Designing a nanobody against a YokE-like PH domain

The target is a YokE-like PH domain-containing protein from Actinomycetes, possibly just one domain of it. The site is a patch of beta strands bordered by loops and a stretch of helix.

Target sequence: MGVPGIPPYEVFATDTTLLCFDGRVLEVFGFNDTHRYHVRQEPRLEFDSGRRPRMSIVTGRDYRHTFSYDPHRLDGLRALADLLARSRPEPPSL

Starting nanobody: EVQLVESGGGVVQPGGSLRLSCAASGFTFSSPFDYWYRQAAGIERELIASIIFRGRTRYVDSVKGRFTISRDNSENTMYLQMNSLRAEDTGLYYCAKLDPSSSSGVVTRYSFKYWGQGTLVTVSS

Co-folded model of the target and the binder:
């Protein structure tokens, strides 16, 4: 069961990092690389607002991809986190 | 003085090809974020392709494998090569340029201050 026709949600973390989500696949376009995560991997976003604000894409128990974000863009990035949470495969009803 | 000018549209038979151009001038900022949108009658503009920093490209599913976006930075021009055209590709094609430093980070069709006037592509037998 796909999620057809949802317009992509696109948000910059910084001027050189763009995150795009089409309801099925999250793509992260970094400075030198591109990372893709299917919703079945249940990607989550985590934010660290310490001295150098960083965010991470987290999947499974061991995977973490971390990069900088601009604090003034946090609201748009949190909206993406919410979209990802709503797009996860439905958990078992029991 | 800021201009985006699309060209290359026309009438073509199904299965045919067209190459669109988008010439940019008058910009005071450097931006590697360029987009093609299209608009069919009665529908809002929809993103179809983008080319971003380092030449990375993205396409919506309906055009993947048929359309290719490219850019010539020395001429401030980007292109959309459209192959295997179908009737549903008919519409007005717009280019848009994003200044990421002026946005709140979220990119929507409403994030663009600069659009071209569009070039019409008609695919019919």
């Amino acid at each position: 069961m796909g999620v057809p026709g949802i317009p992509p949600y696109e948000v910059f973390a910084t001027d050189t990092t763009l995150l795009c989500f089409d309801g099925r696949v999250l793509e992260v376009f970094g400075f030198n690389d591109t990372h893709r995560y299917h919703v079945r991997q249940e990607p989550r976003l985590e934010f660290d607002s310490g001295r150098r604000p960083r965010m991470s894409i987290v999947t499974g128990r061991d995977y973490r991809h971390t990069f900088s974000y601009d604090p003034h863009r946090l609201d748009g990035l949190r909206a993406l986190a919410d979209l990802l949470a709503r797009s996860r495969p439905e958990p078992p009803s029991l | 003085e800021v201009q985006l000018v699309e060209s290359g549209g026309g009438v073509v038979q199904p299965g045919g090809s067209l190459r669109l151009s988008c010439a940019a001038s008058g910009f005071t900022f450097s931006s590697p974020f360029d987009y093609w949108y299209r608009q069919a009658a009665g529908i809002e503009r929809e993103l179809i392709a983008s080319i971003i920093f380092r030449g990375r490209t993205r396409y919506v599913d309906s055009v993947k494998g048929r359309f290719t976006i490219s850019r010539d930075n020395s001429e401030n021009t980007m292109y959309l090569q459209m192959n295997s055209l179908r009737a549903e590709d008919t519409g007005l094609y717009y280019c848009a340029k994003l200044d990421p430093s002026s946005s709140s980070g979220v990119v929507t069709r409403y994030s663009f201050k600069y659009w071209g006037q569009g070039t019409l592509v008609t695919v019919s037998s």

Both chains are numbered sequentially, without an antibody numbering scheme. The target's strands present hydrophobic F12, L18 and F29 and acidic E10 and E27. Its loops supply D15, T16 and G30 to D33, and R73 lies in a helix. All structures and outcomes here are computed, so a change in binding is a prediction, not a measurement. Each variant is built on and compared with the template, the best design so far.

We begin with R56T and R58F in CDR2. Predicted affinity is lower. In the template, R56 rests on target F29 and hydrogen-bonds to the backbone of G30 and D33, while R58 forms a salt bridge with target E10 and contacts C20 and F29. Neither replacement is charged, but the variant cannot be placed reliably, and we cannot tell which change is responsible.

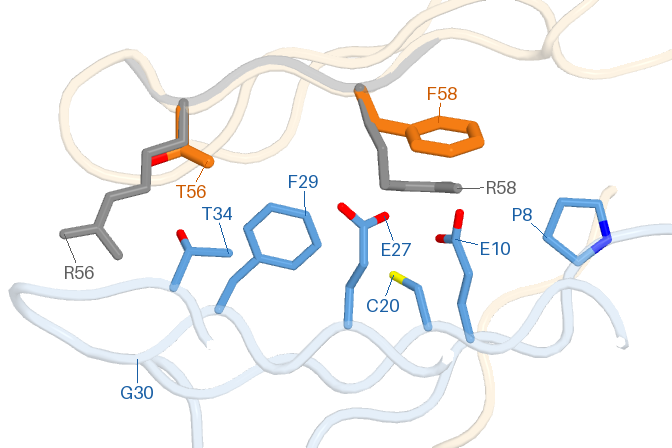
R58F and R56T overlaid on the template's pose near target E10, E27 and F29, with old side chains gray, new ones orange and target residues blue. Only one of the repeated predictions is pictured each time, with dashes for its possible hydrogen bonds; the discussion ignores those that don't recur across predictions.

Next comes G105W in CDR3, which is expected to be a much weaker binder. The glycine pairs backbone to backbone with target F12. With tryptophan, no dependable complex emerges; such a close approach may leave no room for a large ring.

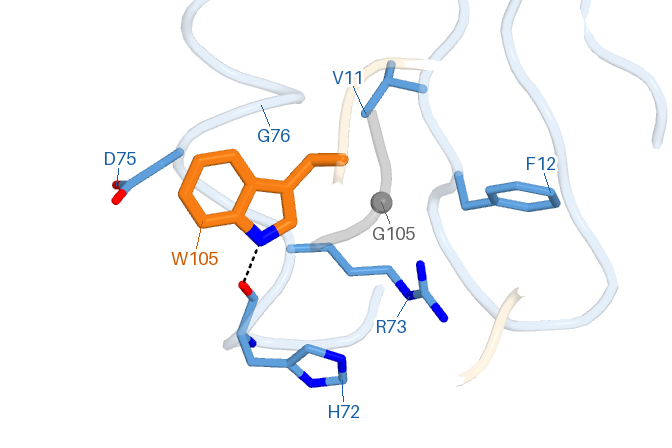
G105W with target V11, F12, H72 and R73.

With R56K in CDR2, predicted affinity is about the same, and the template stays. Lysine keeps the contact with target F29 but loses the hydrogen bonds to G30 and D33, which suggests that those bonds contribute little.

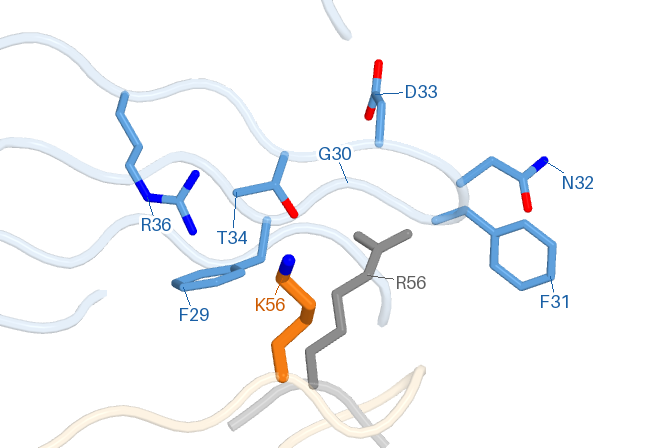
R56K with target F29, G30 and D33.

V107L, in CDR3, lowers predicted affinity. Valine pairs with the backbone of target E10 and nestles against E10 and F12. The leucine variant's placement is uncertain, but a compact, beta-branched residue plausibly suits this strand-like pairing better.

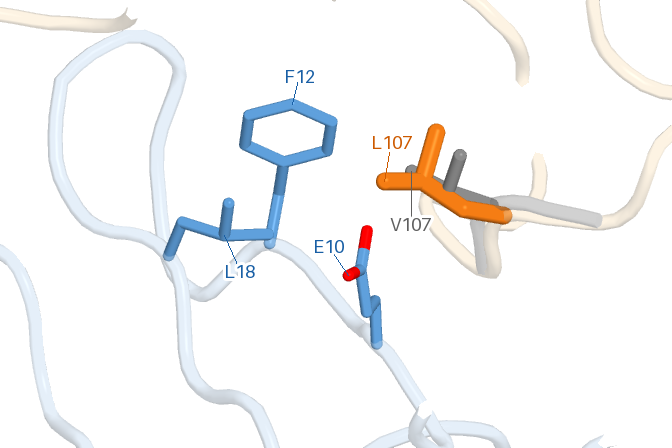
V107L with target E10, F12 and L18.

Now take F53W in CDR2 with L98F in CDR3. Predicted affinity is higher, and this becomes the template. Tryptophan keeps the old contacts with target T16, F29 and G30, extends to F12, T17 and L18, and hydrogen-bonds to the G30 backbone. Binder position 98 stays against target F12, and binder Y35 gains a hydrogen bond to target E10. Larger aromatics probably cover the hydrophobic patch more fully, though neither change can be credited alone.

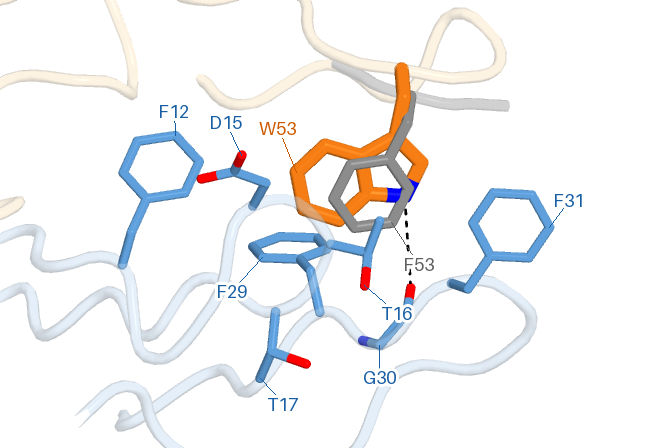
F53W with target F12, T16, F29 and G30.

The variant with S30N and F33Y, both in CDR1, is expected to be a stronger binder, and both changes carry forward. Position 30 has no lasting target contact before or after. Tyrosine keeps a ring against target F12 and adds a hydrogen bond to the D15 backbone, making its hydroxyl a plausible but unproven source of the gain.

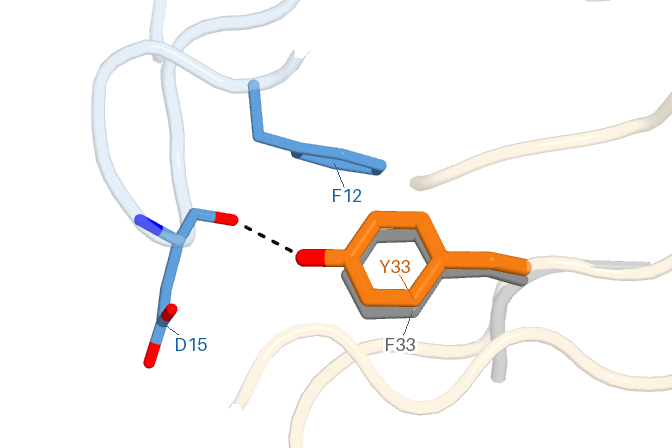
F33Y with target F12 and D15.

Combining Y33G in CDR1 with I52T in CDR2 gives lower predicted affinity. Glycine loses the bond to target D15 and only grazes F12. Threonine just reaches target L18, where isoleucine lay against L18 and F29. Binder W53 also loses target F12, T17 and L18. New contacts from binder P32 and V106 apparently cannot offset the thinner hydrophobic cover.

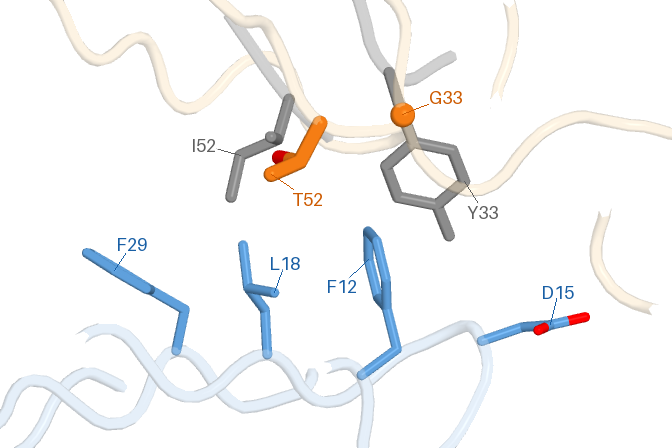
Y33G and I52T with target F12, D15, L18 and F29.

Consider S31D in CDR1 with F98V and P100L in CDR3. Predicted affinity is far lower. Position 31 remains unengaged, and valine loses phenylalanine's contact with target F12. Leucine meets target F12 and D15 but lacks proline's backbone hydrogen bond to R73. Binder I52 and R56 also come away from target L18 and F29, respectively, so the disturbance seems to spread into CDR2.

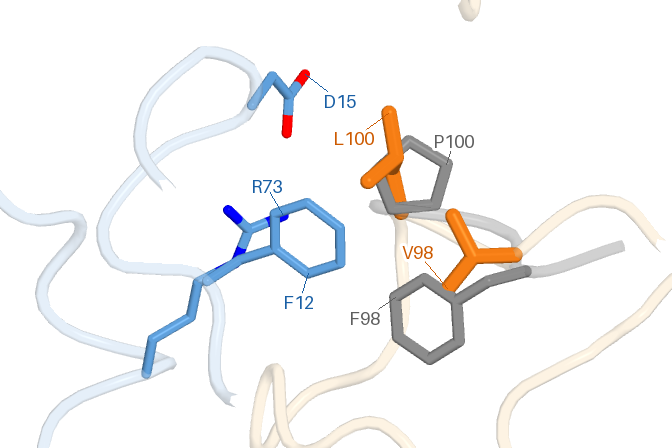
P100L and F98V with target F12, D15 and R73.

S101N with G105L, both in CDR3, is expected to give a much weaker binder. The serine only brushes target R73, whereas the glycine pairs with target F12. No reliable structure results, but the echo of G105W suggests that position 105 tolerates bulk poorly.

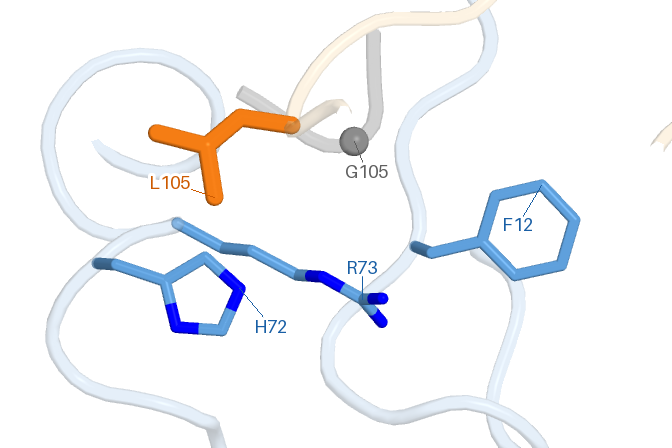
G105L overlaid on the template's pose, with target F12, H72 and R73.

For W53R and R54K in CDR2, predicted affinity is lower. The new arginine hydrogen-bonds to the backbone of target T16, F29 and G30, but of tryptophan's broad packing only the T16 contact survives. Lysine merely skims target F31 and N32, to which R54 was hydrogen-bonded. Binder R56 loses its bonds to the target backbone, and R58 its salt bridge to target E27. The new polar contacts seem poor compensation.

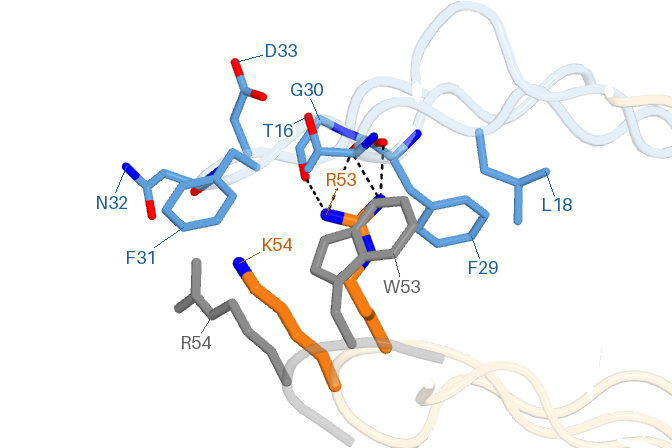
W53R and R54K with target T16, F29, F31 and N32.

Pairing R56H in CDR2 with F98V in CDR3 sharply lowers predicted affinity. The replaced side chains lie against target F29 and F12, respectively, and shorter ones may fail to reach. Without a trustworthy model of the complex, this remains conjecture.

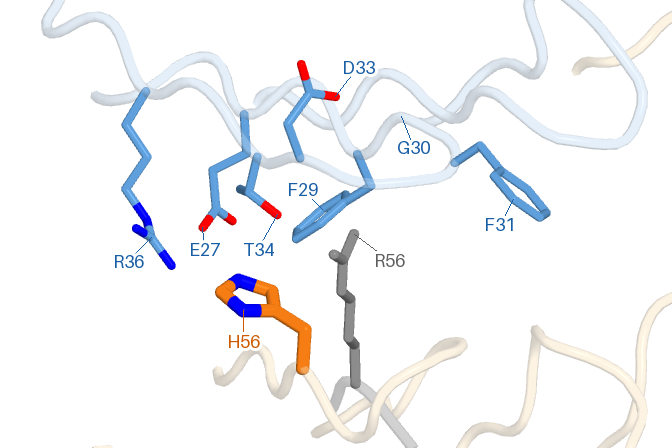
R56H with target E27, F29, G30 and D33.

The CDR3 variant V106R is expected to be a weaker binder. Arginine keeps valine's contacts with target Y9 and V11, adds a hydrogen bond to Y9 and reaches G76. The contacts do not explain the loss, so a longer contact list need not mean a better design.

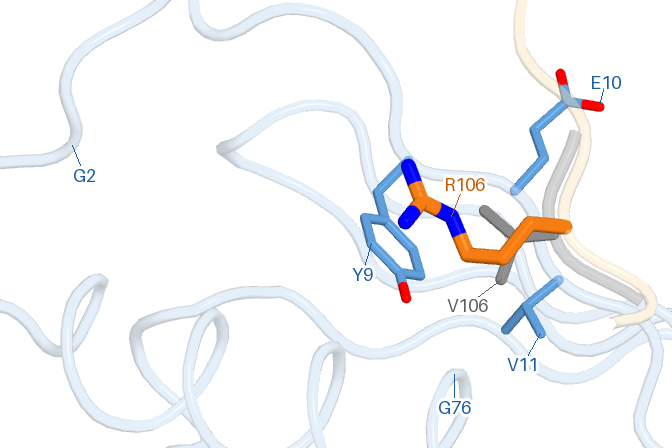
V106R with target Y9, V11 and G76.

With F98I and S104V in CDR3, predicted affinity is much lower. In the template, F98 sits against target F12, while S104 lightly touches target V11, H72 and R73. The variant has no well-defined placement. Every variant removing the F98 ring has fared badly, hinting that it matters, although other changes always accompany the removal.

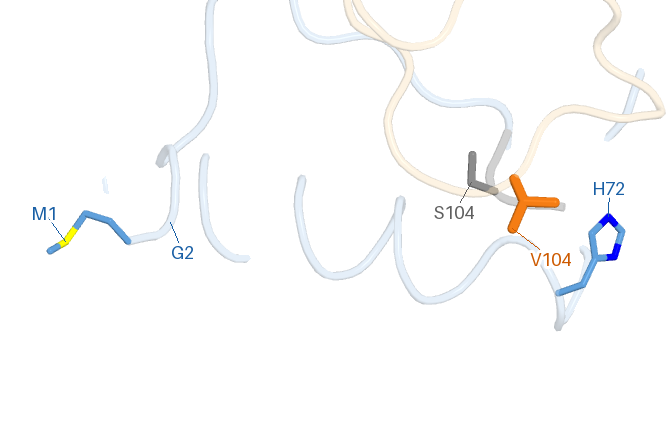
S104V with target M1, G2 and H72.

Y33F in CDR1 together with W53R in CDR2 is expected to make a far weaker binder. These changes remove the hydroxyl available to target D15 and the large ring spanning target F12, L18 and F29. The new arrangement is uncertain, but the two losses may compound.

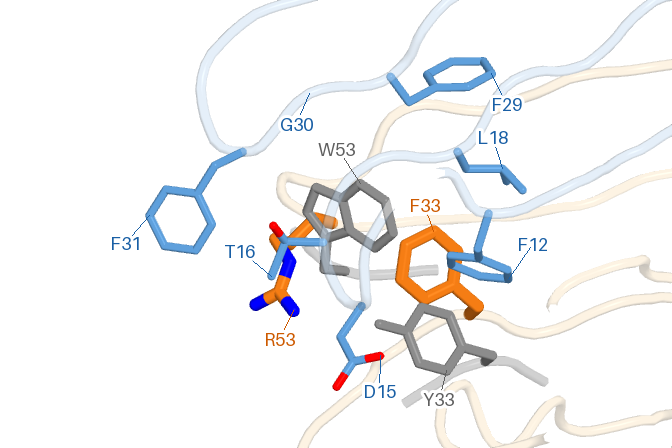
W53R and Y33F with target F12, D15, L18 and F29.

Now combine S31T and Y35R in CDR1 with S111T in CDR3. Predicted affinity is higher, and all three enter the template. Positions 31 and 111 make no persistent contact before or after. Where Y35 hardly reached target E10, arginine forms a salt bridge. The nanobody also shifts: its Y33 hydrogen-bonds to target E10 instead of D15, its P32 meets target F12, and its W53 and R56 lose their bonds to target G30. Charge pairing is a likely contributor, but cannot be separated from the rest.

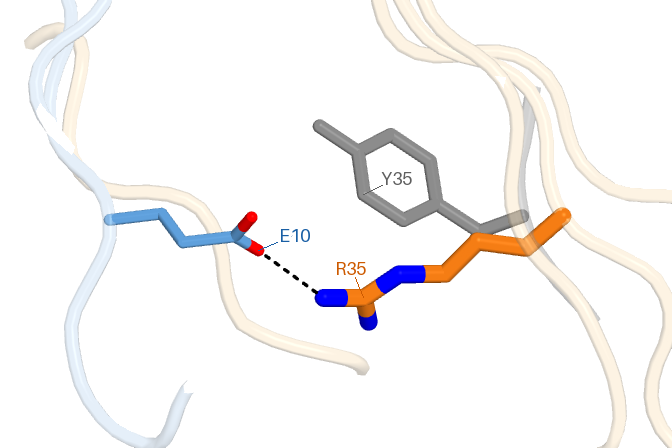
Y35R with target E10.

The variant F112M, in CDR3, is expected to be a stronger binder and becomes the template. Neither side chain steadily touches the target. Elsewhere, binder T31 gains a hydrogen bond to the target D15 backbone and contacts with T16 and F31, while binder P32 leaves target F12 and binder R54 loses bonds to the backbone of target G30 and D33. The effect is presumably indirect, perhaps through how the loops settle.

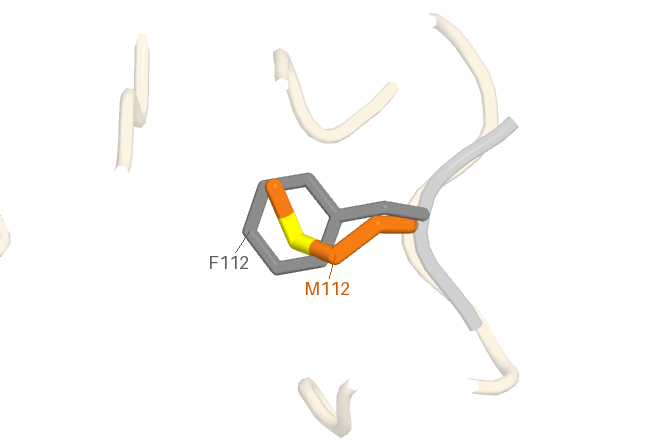
F112M, with no target residue near enough to draw.

Take W53R with R58N, both in CDR2. Predicted affinity is far lower. Tryptophan lies across target F12, L18, F29 and G30 and hydrogen-bonds to the backbone of G30 and F31, whereas the new arginine engages only target T16, through packing and a bond to its backbone. Binder R58 contacts target P8 and forms salt bridges with E10, D22 and E27, but the short, neutral asparagine scarcely reaches target E10, C20 and E27. Binder T31 also loses its packing against target T16 and F31, and binder R54 against target F29. Giving up both hydrophobic cover and charge pairing probably accounts for the large drop, though we cannot divide it between the two changes.

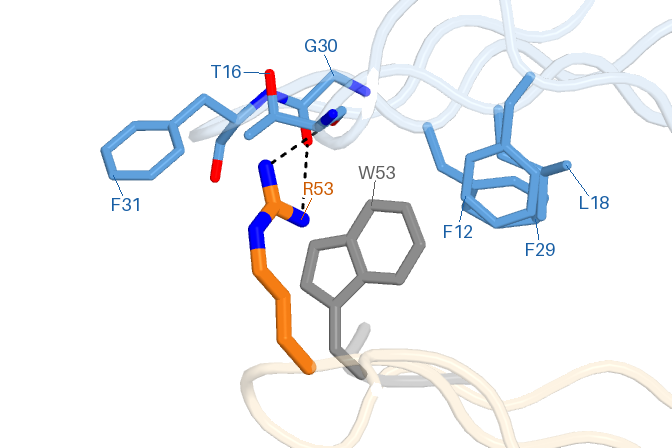
W53R with target F12, T16, L18 and F29.

The best design overall is the template that took in F112M, with far higher predicted affinity than the start and a confidently modelled interface. It carries S30N, S31T, F33Y, Y35R, F53W, L98F, S111T and F112M.

Final nanobody: EVQLVESGGGVVQPGGSLRLSCAASGFTFNTPYDRWYRQAAGIERELIASIIWRGRTRYVDSVKGRFTISRDNSENTMYLQMNSLRAEDTGLYYCAKFDPSSSSGVVTRYTMKYWGQGTLVTVSS

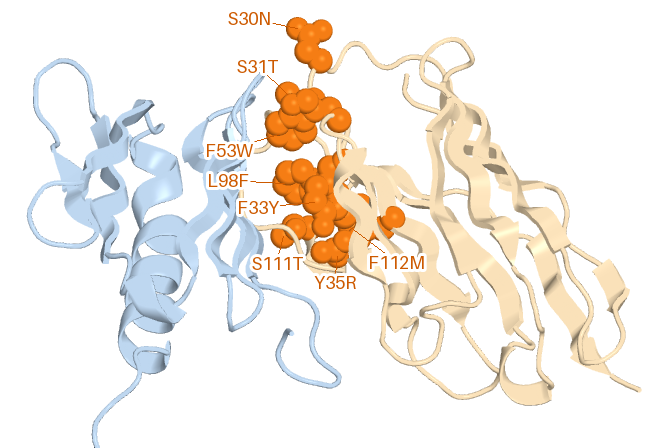
The whole final complex, with the target pale blue, the binder pale orange and side chains that differ from the start as orange spheres.

What does this target want? The predictions favor aromatic and hydrophobic cover over target F12, L18 and F29, supplied by binder Y33, I52, W53 and F98, with the tyrosine and tryptophan also offering hydrogen bonds. They favor positive charge facing the target's acids: in the final model, binder R35 pairs with E10, R56 with E27, and R58 with E10, D22 and E27. Lysine serves about as well at position 56, at least in the starting design.

In CDR3, the predictions favor glycine at 105 and valine at 107 for backbone pairing with target F12 and E10, valine at 106 against target Y9 and V11, and methionine at 112, away from the interface. They disfavor bulk at 105, arginine at 106 and leucine at 107. On the less direct evidence of combined changes, they also disfavor stripping the rings from positions 33, 53 and 98 or the charge from 58.